Substitutions in a nanobody against an EthD family reductase

The target, an EthD family reductase from a Dehalococcoidia bacterium: MSRQRFIYQLTIQCSPQMEAEFNKWYDEVHIPLVMRGGMLKAISRYKVTDAIETNVSKYLTVCEFEDRAAFEKWLASDILAEAKADREKTMGGKDVVWTSRAFYEPMARFGV

The starting nanobody: QVQLVESGGGLVQVGGSLRLSCVVSGSINSLGDIGWYRQAPGKRREMVADIIIGGFTLYAGSVKGRFTISRDNAKKTSYLQMNNVKPEDTGVYYCRLEPRRDYWGQGTQVTVSS

Predicted structure:
Amino acid sequence: MSRQRFIYQLTIQCSPQMEAEFNKWYDEVHIPLVMRGGMLKAISRYKVTDAIETNVSKYLTVCEFEDRAAFEKWLASDILAEAKADREKTMGGKDVVWTSRAFYEPMARFGV
Amino acid sequence: QVQLVESGGGLVQVGGSLRLSCVVSGSINSLGDIGWYRQAPGKRREMVADIIIGGFTLYAGSVKGRFTISRDNAKKTSYLQMNNVKPEDTGVYYCRLEPRRDYWGQGTQVTVSS
Repeated sequence: MSRQRFIYQLTIQCSPQMEAEFNKWYDEVHIPLVMRGGMLKAISRYKVTDAIETNVSKYLTVCEFEDRAAFEKWLASDILAEAKADREKTMGGKDVVWTSRAFYEPMARFGV
Repeated sequence: QVQLVESGGGLVQVGGSLRLSCVVSGSINSLGDIGWYRQAPGKRREMVADIIIGGFTLYAGSVKGRFTISRDNAKKTSYLQMNNVKPEDTGVYYCRLEPRRDYWGQGTQVTVSS
């Protein structure tokens, strides 16, 4: 029986001038760093195409952990600290902002 | 409007200790991630320690075991306890608050002398 996963959700906004550099760094450097250790099972990225609301960030990242315990192990490891250090080194002072962050526990699943 | 003010910097001998404070003022509902960064002359600013969502603490490898970050939510204050300091710890120490957009303090100088 497949279980729904614990979610860490983020949104990111950047200037048009930063998109190419941000996306290359994010996909090739940042995501591989945060996925070390096997505690993070998947990361899915999305780009906004249409927004109904006026205050919507351009990029969405969804991080999937098996459960809260896996998420807490990931937080207790050196992984996030190394990733934040690299982010400041590479992206510090550039027009890239993490605009929203939240954690979600499974509730229910419907449909196919 | 949010302001961050660091204090507690100064001269400290190698192997000594120093405690930095960061007072957050203004209209905020949550501290989010609050942490400490430093910049040595001619170098890029680097992460030192952070308290993230959920209350977990993160440390750069170079300070792990020597520095301790904490916060007092009632006083809206973050602390960085620096123990067993080394010459490479010299620099300007900034506090950072990451709700939606980064907020930074003005910095406080730490100088480690031999």

Numbering is sequential along each chain, with no antibody scheme applied. All structures and binding effects described here are computed, and none is measured.

The site combines a helical stretch of the target, roughly R68 to K89, with a strand running from V97 to F103. The binder's CDR2 residues I52, I53, F56 and L58 cover a largely nonpolar patch that includes target L75, L80 and F103. Beside it, binder D33, D50 and E98 form salt bridges with a basic cluster of target K84, R87 and R101. This design is the first baseline.

I53E is predicted to diminish binding. The binder's isoleucine rests against target F103, and with glutamate the complex cannot be placed reliably. A carboxylate is probably a poor partner for that nonpolar ring.

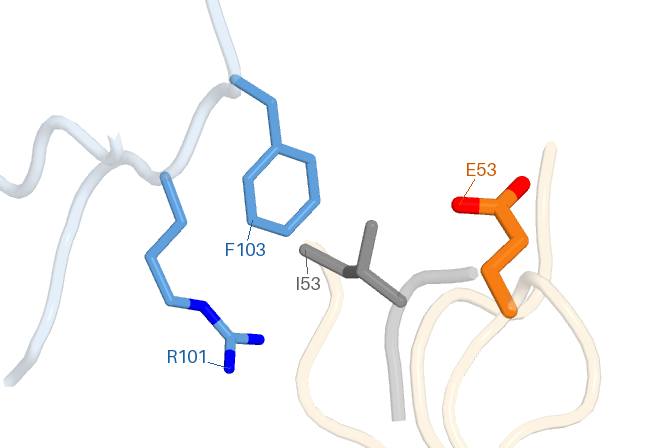
I53E near target R101 and F103, with the variant laid onto the earlier pose, the old side chain gray, the new one orange and target residues blue. Dashes in these pictures mark polar contacts in a single prediction; the description keeps to bonds found in a majority of the models.

I52Y with L58F scores below the baseline. Binder I52 normally meets target L75, while L58 lies over target L80, A81 and K84. The variant's pose is uncertain. Aromatic rings may crowd these spaces, though either substitution could be responsible.

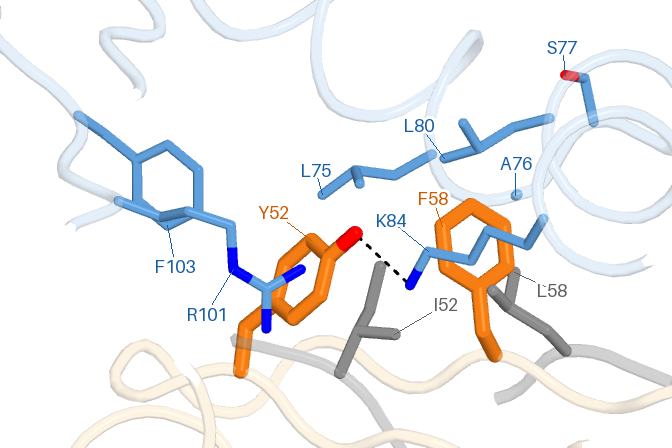
I52Y and L58F with target L75, L80, K84 and F103.

D33Y with F56Y comes out behind in the prediction, without a dependable pose. Binder D33 gives up the charge that pairs with target K84 and R101, and the ring lying against target E72 and L75 gains a hydroxyl. The lost charge is a plausible cause, but it is not tested alone.

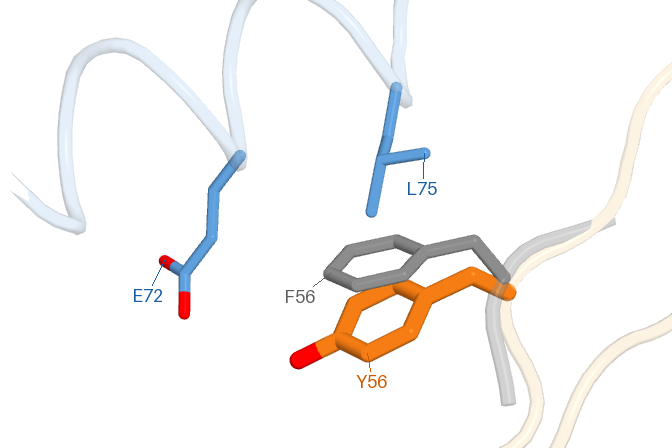
F56Y near target E72 and L75, with the variant laid onto the earlier pose.

D33V with E98Y scores about level with the baseline, but in a different pose. Both binder acids had paired with the basic cluster. Now V33 contacts target P32 and R36, and Y98 grazes target M35, R36 and G37. The tie therefore does not show that the acids are dispensable at the original site.

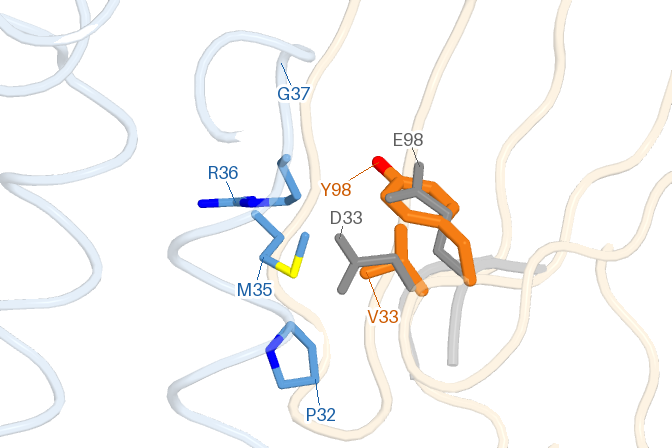
D33V and E98Y near target P32, M35, R36 and G37, with the old binder laid onto the new pose.

L58A with E98K is predicted to be harmful, and no clear pose emerges. Alanine removes most of the binder side chain covering target L80, A81 and K84. Lysine puts a positive charge where glutamate paired with target K84 and R87. Lost packing and repulsion could both contribute.

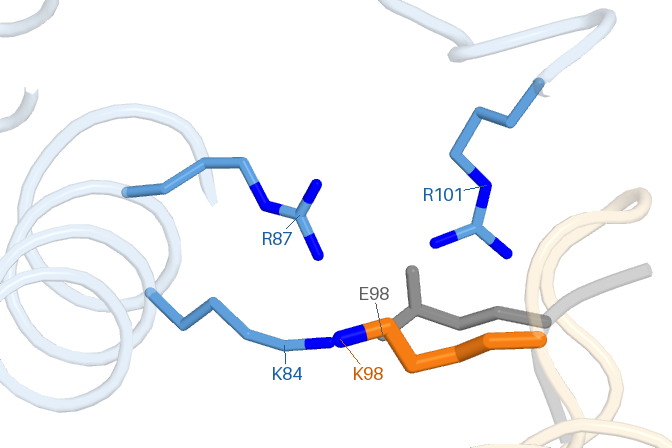
E98K near target K84, R87 and R101, with the variant laid onto the earlier pose.

E98D with R100L also scores below the baseline and leaves the pose unsettled. Aspartate keeps the charge but may be too short to reach target K84 and R87. Leucine replaces a binder arginine that only brushes target V97 to T99, and its share of the loss is unknown.

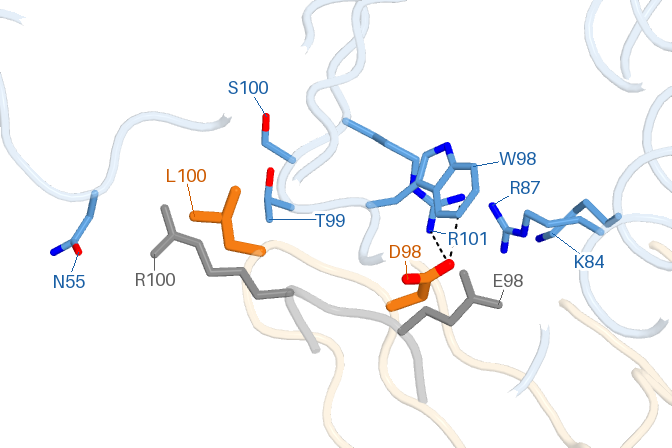
E98D and R100L with target K84, R87, W98, T99 and R101.

F56Y with R100Q is predicted to boost binding and becomes the baseline. Binder Y56 stays against target L75, without the phenylalanine's listed contact to E72, and Q100 has no lasting contact with the target. These contacts do not explain the gain. They do show that tyrosine is accommodated, which points suspicion at D33Y in the earlier pairing.

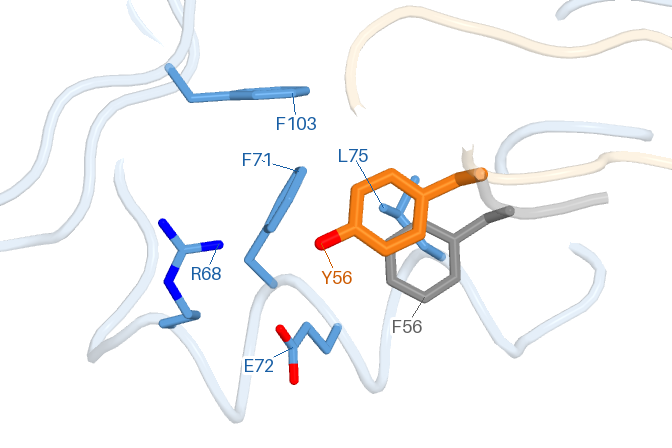
F56Y with target R68, F71, E72, L75 and F103.

Y59W with R96Y comes out behind in the prediction, with no trustworthy pose. Binder Y59 only skims target A81. Binder R96 sits near the like charge of target R87 but forms a salt bridge with target E88. Losing that bridge or adding bulk at either position may outweigh any relief from repulsion.

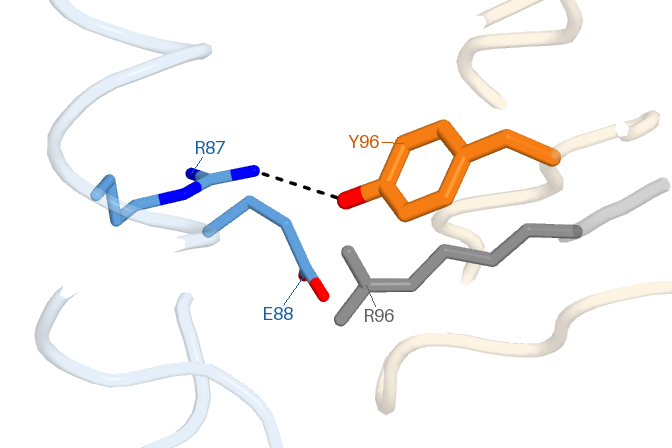
R96Y with target R87 and E88.

Y56P with R101H is predicted to diminish binding, and the pose becomes uncertain. Proline removes the binder's ring from target L75 and constrains the backbone. The binder's own R101 has only a glancing contact with target V97, so position 56 is the likelier cause.

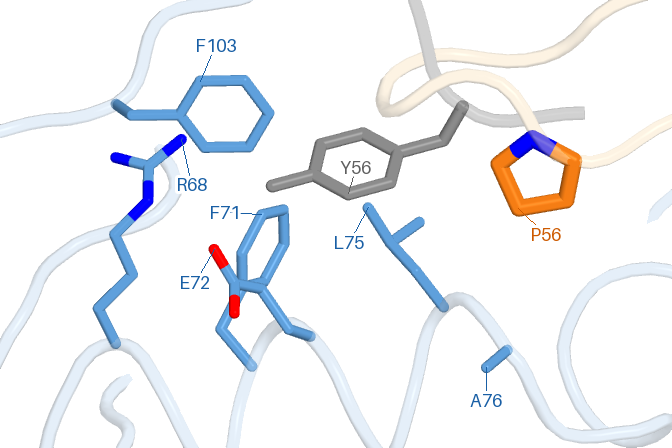
Y56P with target F71, E72, L75, A76 and F103.

Y56T with L58Y scores far below the baseline and has no reliable pose. Threonine offers target L75 much less surface, while tyrosine puts a large, polar-tipped ring where leucine covered target L80, A81 and K84. Either could spoil the fit of CDR2.

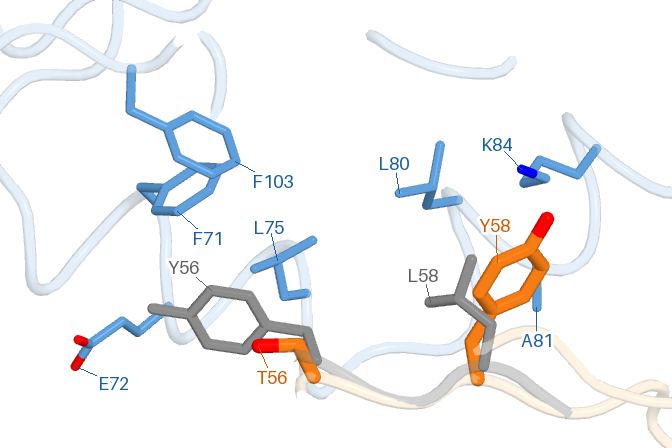
Y56T and L58Y near target E72, L75, L80, A81 and K84, with the variant laid onto the earlier pose.

N29F with Y56F is predicted to be very harmful, again without a settled pose. Binder N29 makes no regular contact with the target, and phenylalanine at 56 restores the starting ring beside target L75. The old contacts do not account for so large a drop. The missing hydroxyl or a disturbed CDR1 may be involved.

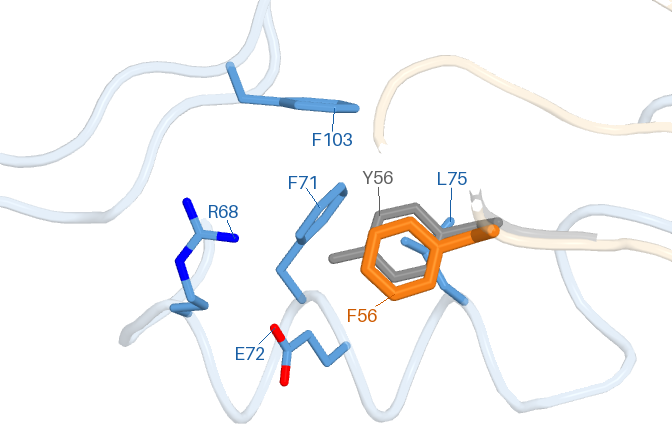
Y56F with target R68, F71, E72, L75 and F103.

G54L is predicted to be helpful and is carried forward. The binder's glycine hardly reaches target F103, whereas leucine lies against target E72, L75 and F103. Neighboring binder residues gain contacts too, I52 with target L75 and I53 with target F71 and L75. The gain belongs to this single substitution, which probably fills vacant space over the nonpolar patch.

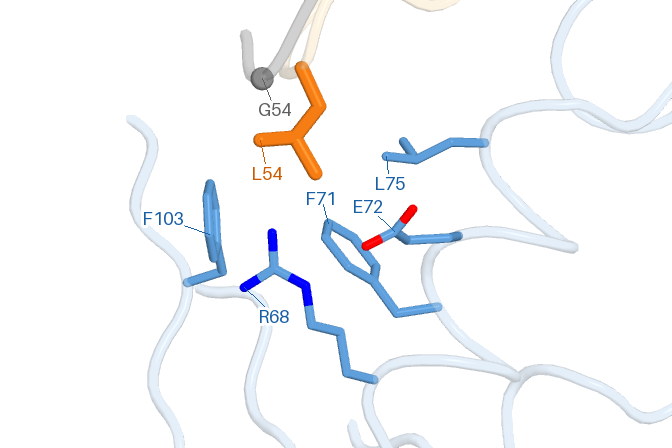
G54L with target R68, F71, E72, L75 and F103.

I53P with P99A scores above the baseline and replaces it. Binder I53 by now contacts target Y8, F71 and L75, while proline rests on F103. Alanine gives up the light touch of binder P99 on target W98. Binder L54 and Y56 also lose packing against target E72, and R96 loses its bridge to target E88. The contacts do not explain the gain, though moving a proline from CDR3 to CDR2 could favor better loop shapes.

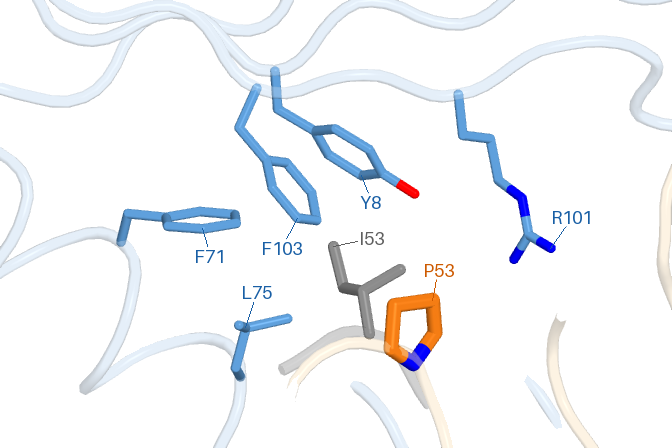
I53P with target Y8, F71, L75, R101 and F103.

L54I is predicted to be harmless but no better, so leucine stays. In this baseline binder L54 contacts target F103, and isoleucine reaches F71 and L75 as well. Meanwhile binder Y56 trades a hydrogen bond with target E72 for packing against it. These changes may roughly cancel.

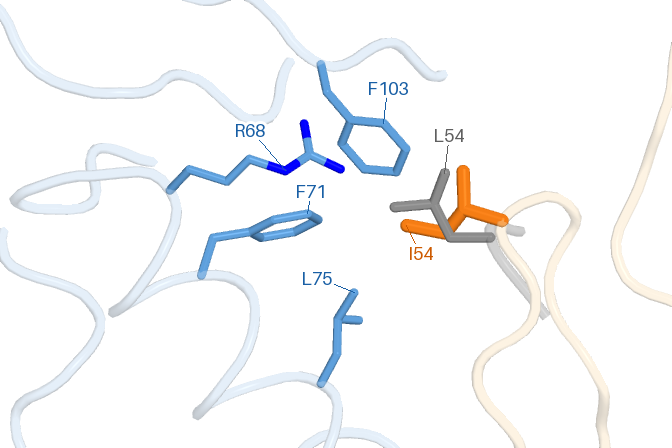
L54I with target R68, F71, L75 and F103.

D33E with Y56F comes out behind in the prediction. Binder E33 keeps the salt bridges to target K84 and R101. F56 lies against target E72 and L75, but lacks tyrosine's hydrogen bond to E72 and its contact with A76. New contacts from binder L54 to target F71 and binder E98 to target R101 do not compensate. The hydroxyl seems the likelier loss, although the longer acid could also matter.

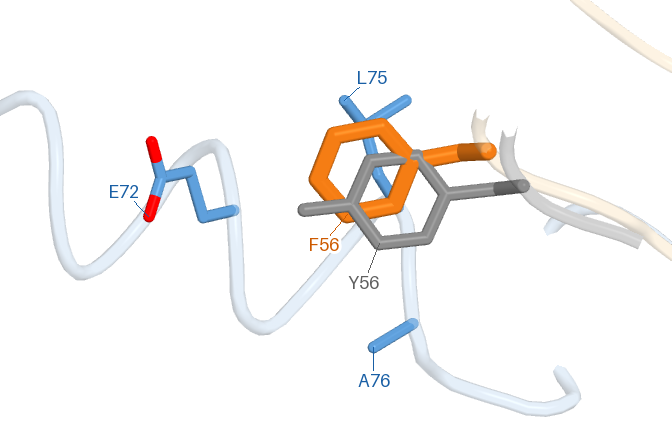
Y56F with target E72, L75 and A76.

L31N with G32Q is predicted to boost binding, and both are kept. Neither new CDR1 residue holds a contact with the target, and previously only G32 brushed target R101. Binder L54 regains its packing against target E72. Any benefit is probably indirect, perhaps through the shape of CDR1.

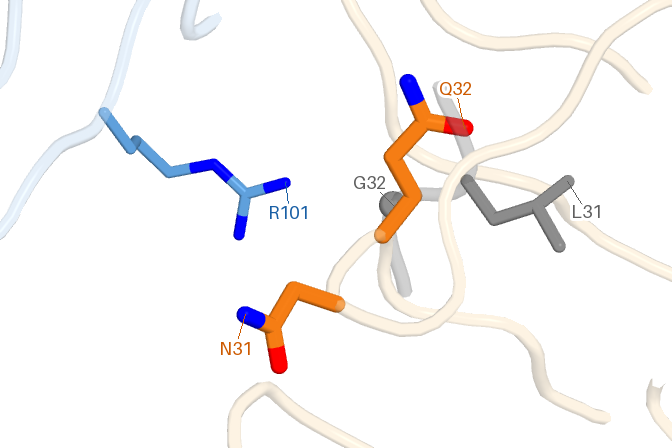
L31N and G32Q with target R101.

I52V scores above the baseline and is retained. Valine keeps the binder's contact with target L75 and adds one with K84, while binder L58 now reaches target A76. The slightly smaller side chain may let CDR2 settle closer to the helix.

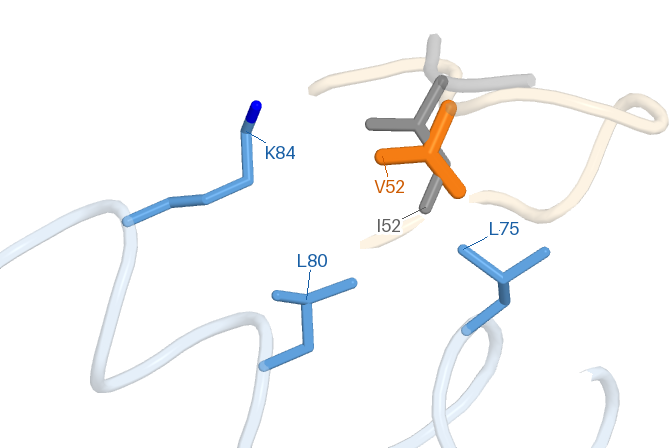
I52V with target L75, L80 and K84.

The best design carries L31N, G32Q, I52V, I53P, G54L, F56Y, P99A and R100Q. It scores far above the starting design in the prediction, and its interface is modelled with confidence.

Its sequence: QVQLVESGGGLVQVGGSLRLSCVVSGSINSNQDIGWYRQAPGKRREMVADIVPLGYTLYAGSVKGRFTISRDNAKKTSYLQMNNVKPEDTGVYYCRLEAQRDYWGQGTQVTVSS

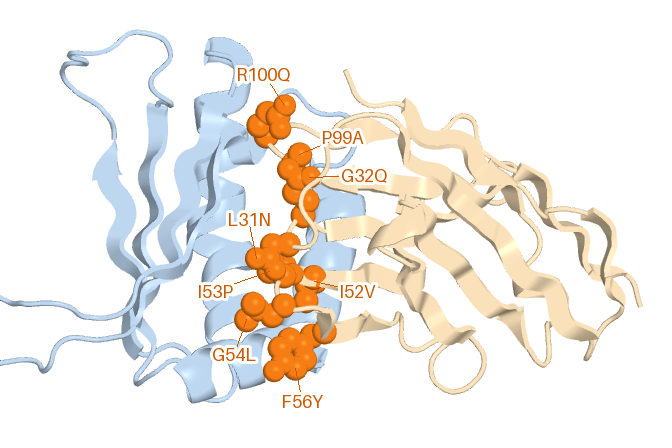
The final complex, with the target pale blue, the binder pale orange and side chains that differ from the start as orange spheres.

The predictions favor a closely fitted, mostly nonpolar CDR2 over target L75 and F103. The clearest evidence, from single substitutions, is for a small branched residue at binder position 52 and leucine or isoleucine at 54. Paired substitutions support proline at 53, leucine at 58, and tyrosine at 56, where the ring covers target L75 and the hydroxyl bonds to E72.

The modelled interface also relies on binder D33, D50 and E98 facing target K84, R87 and R101. Framework contacts complete it, with binder R45 pairing with target E88, K64 pairing with target D78, and Y37, M47 and W104 resting on the helix. D50 and these framework positions are untested.

The predictions argue against glutamate at binder position 53. With less certainty, since these come in pairs, they also disfavor aromatic rings at 52 or 58, alanine at 58, replacing the tyrosine at 56, and removing, shortening or reversing the acids that face the basic cluster.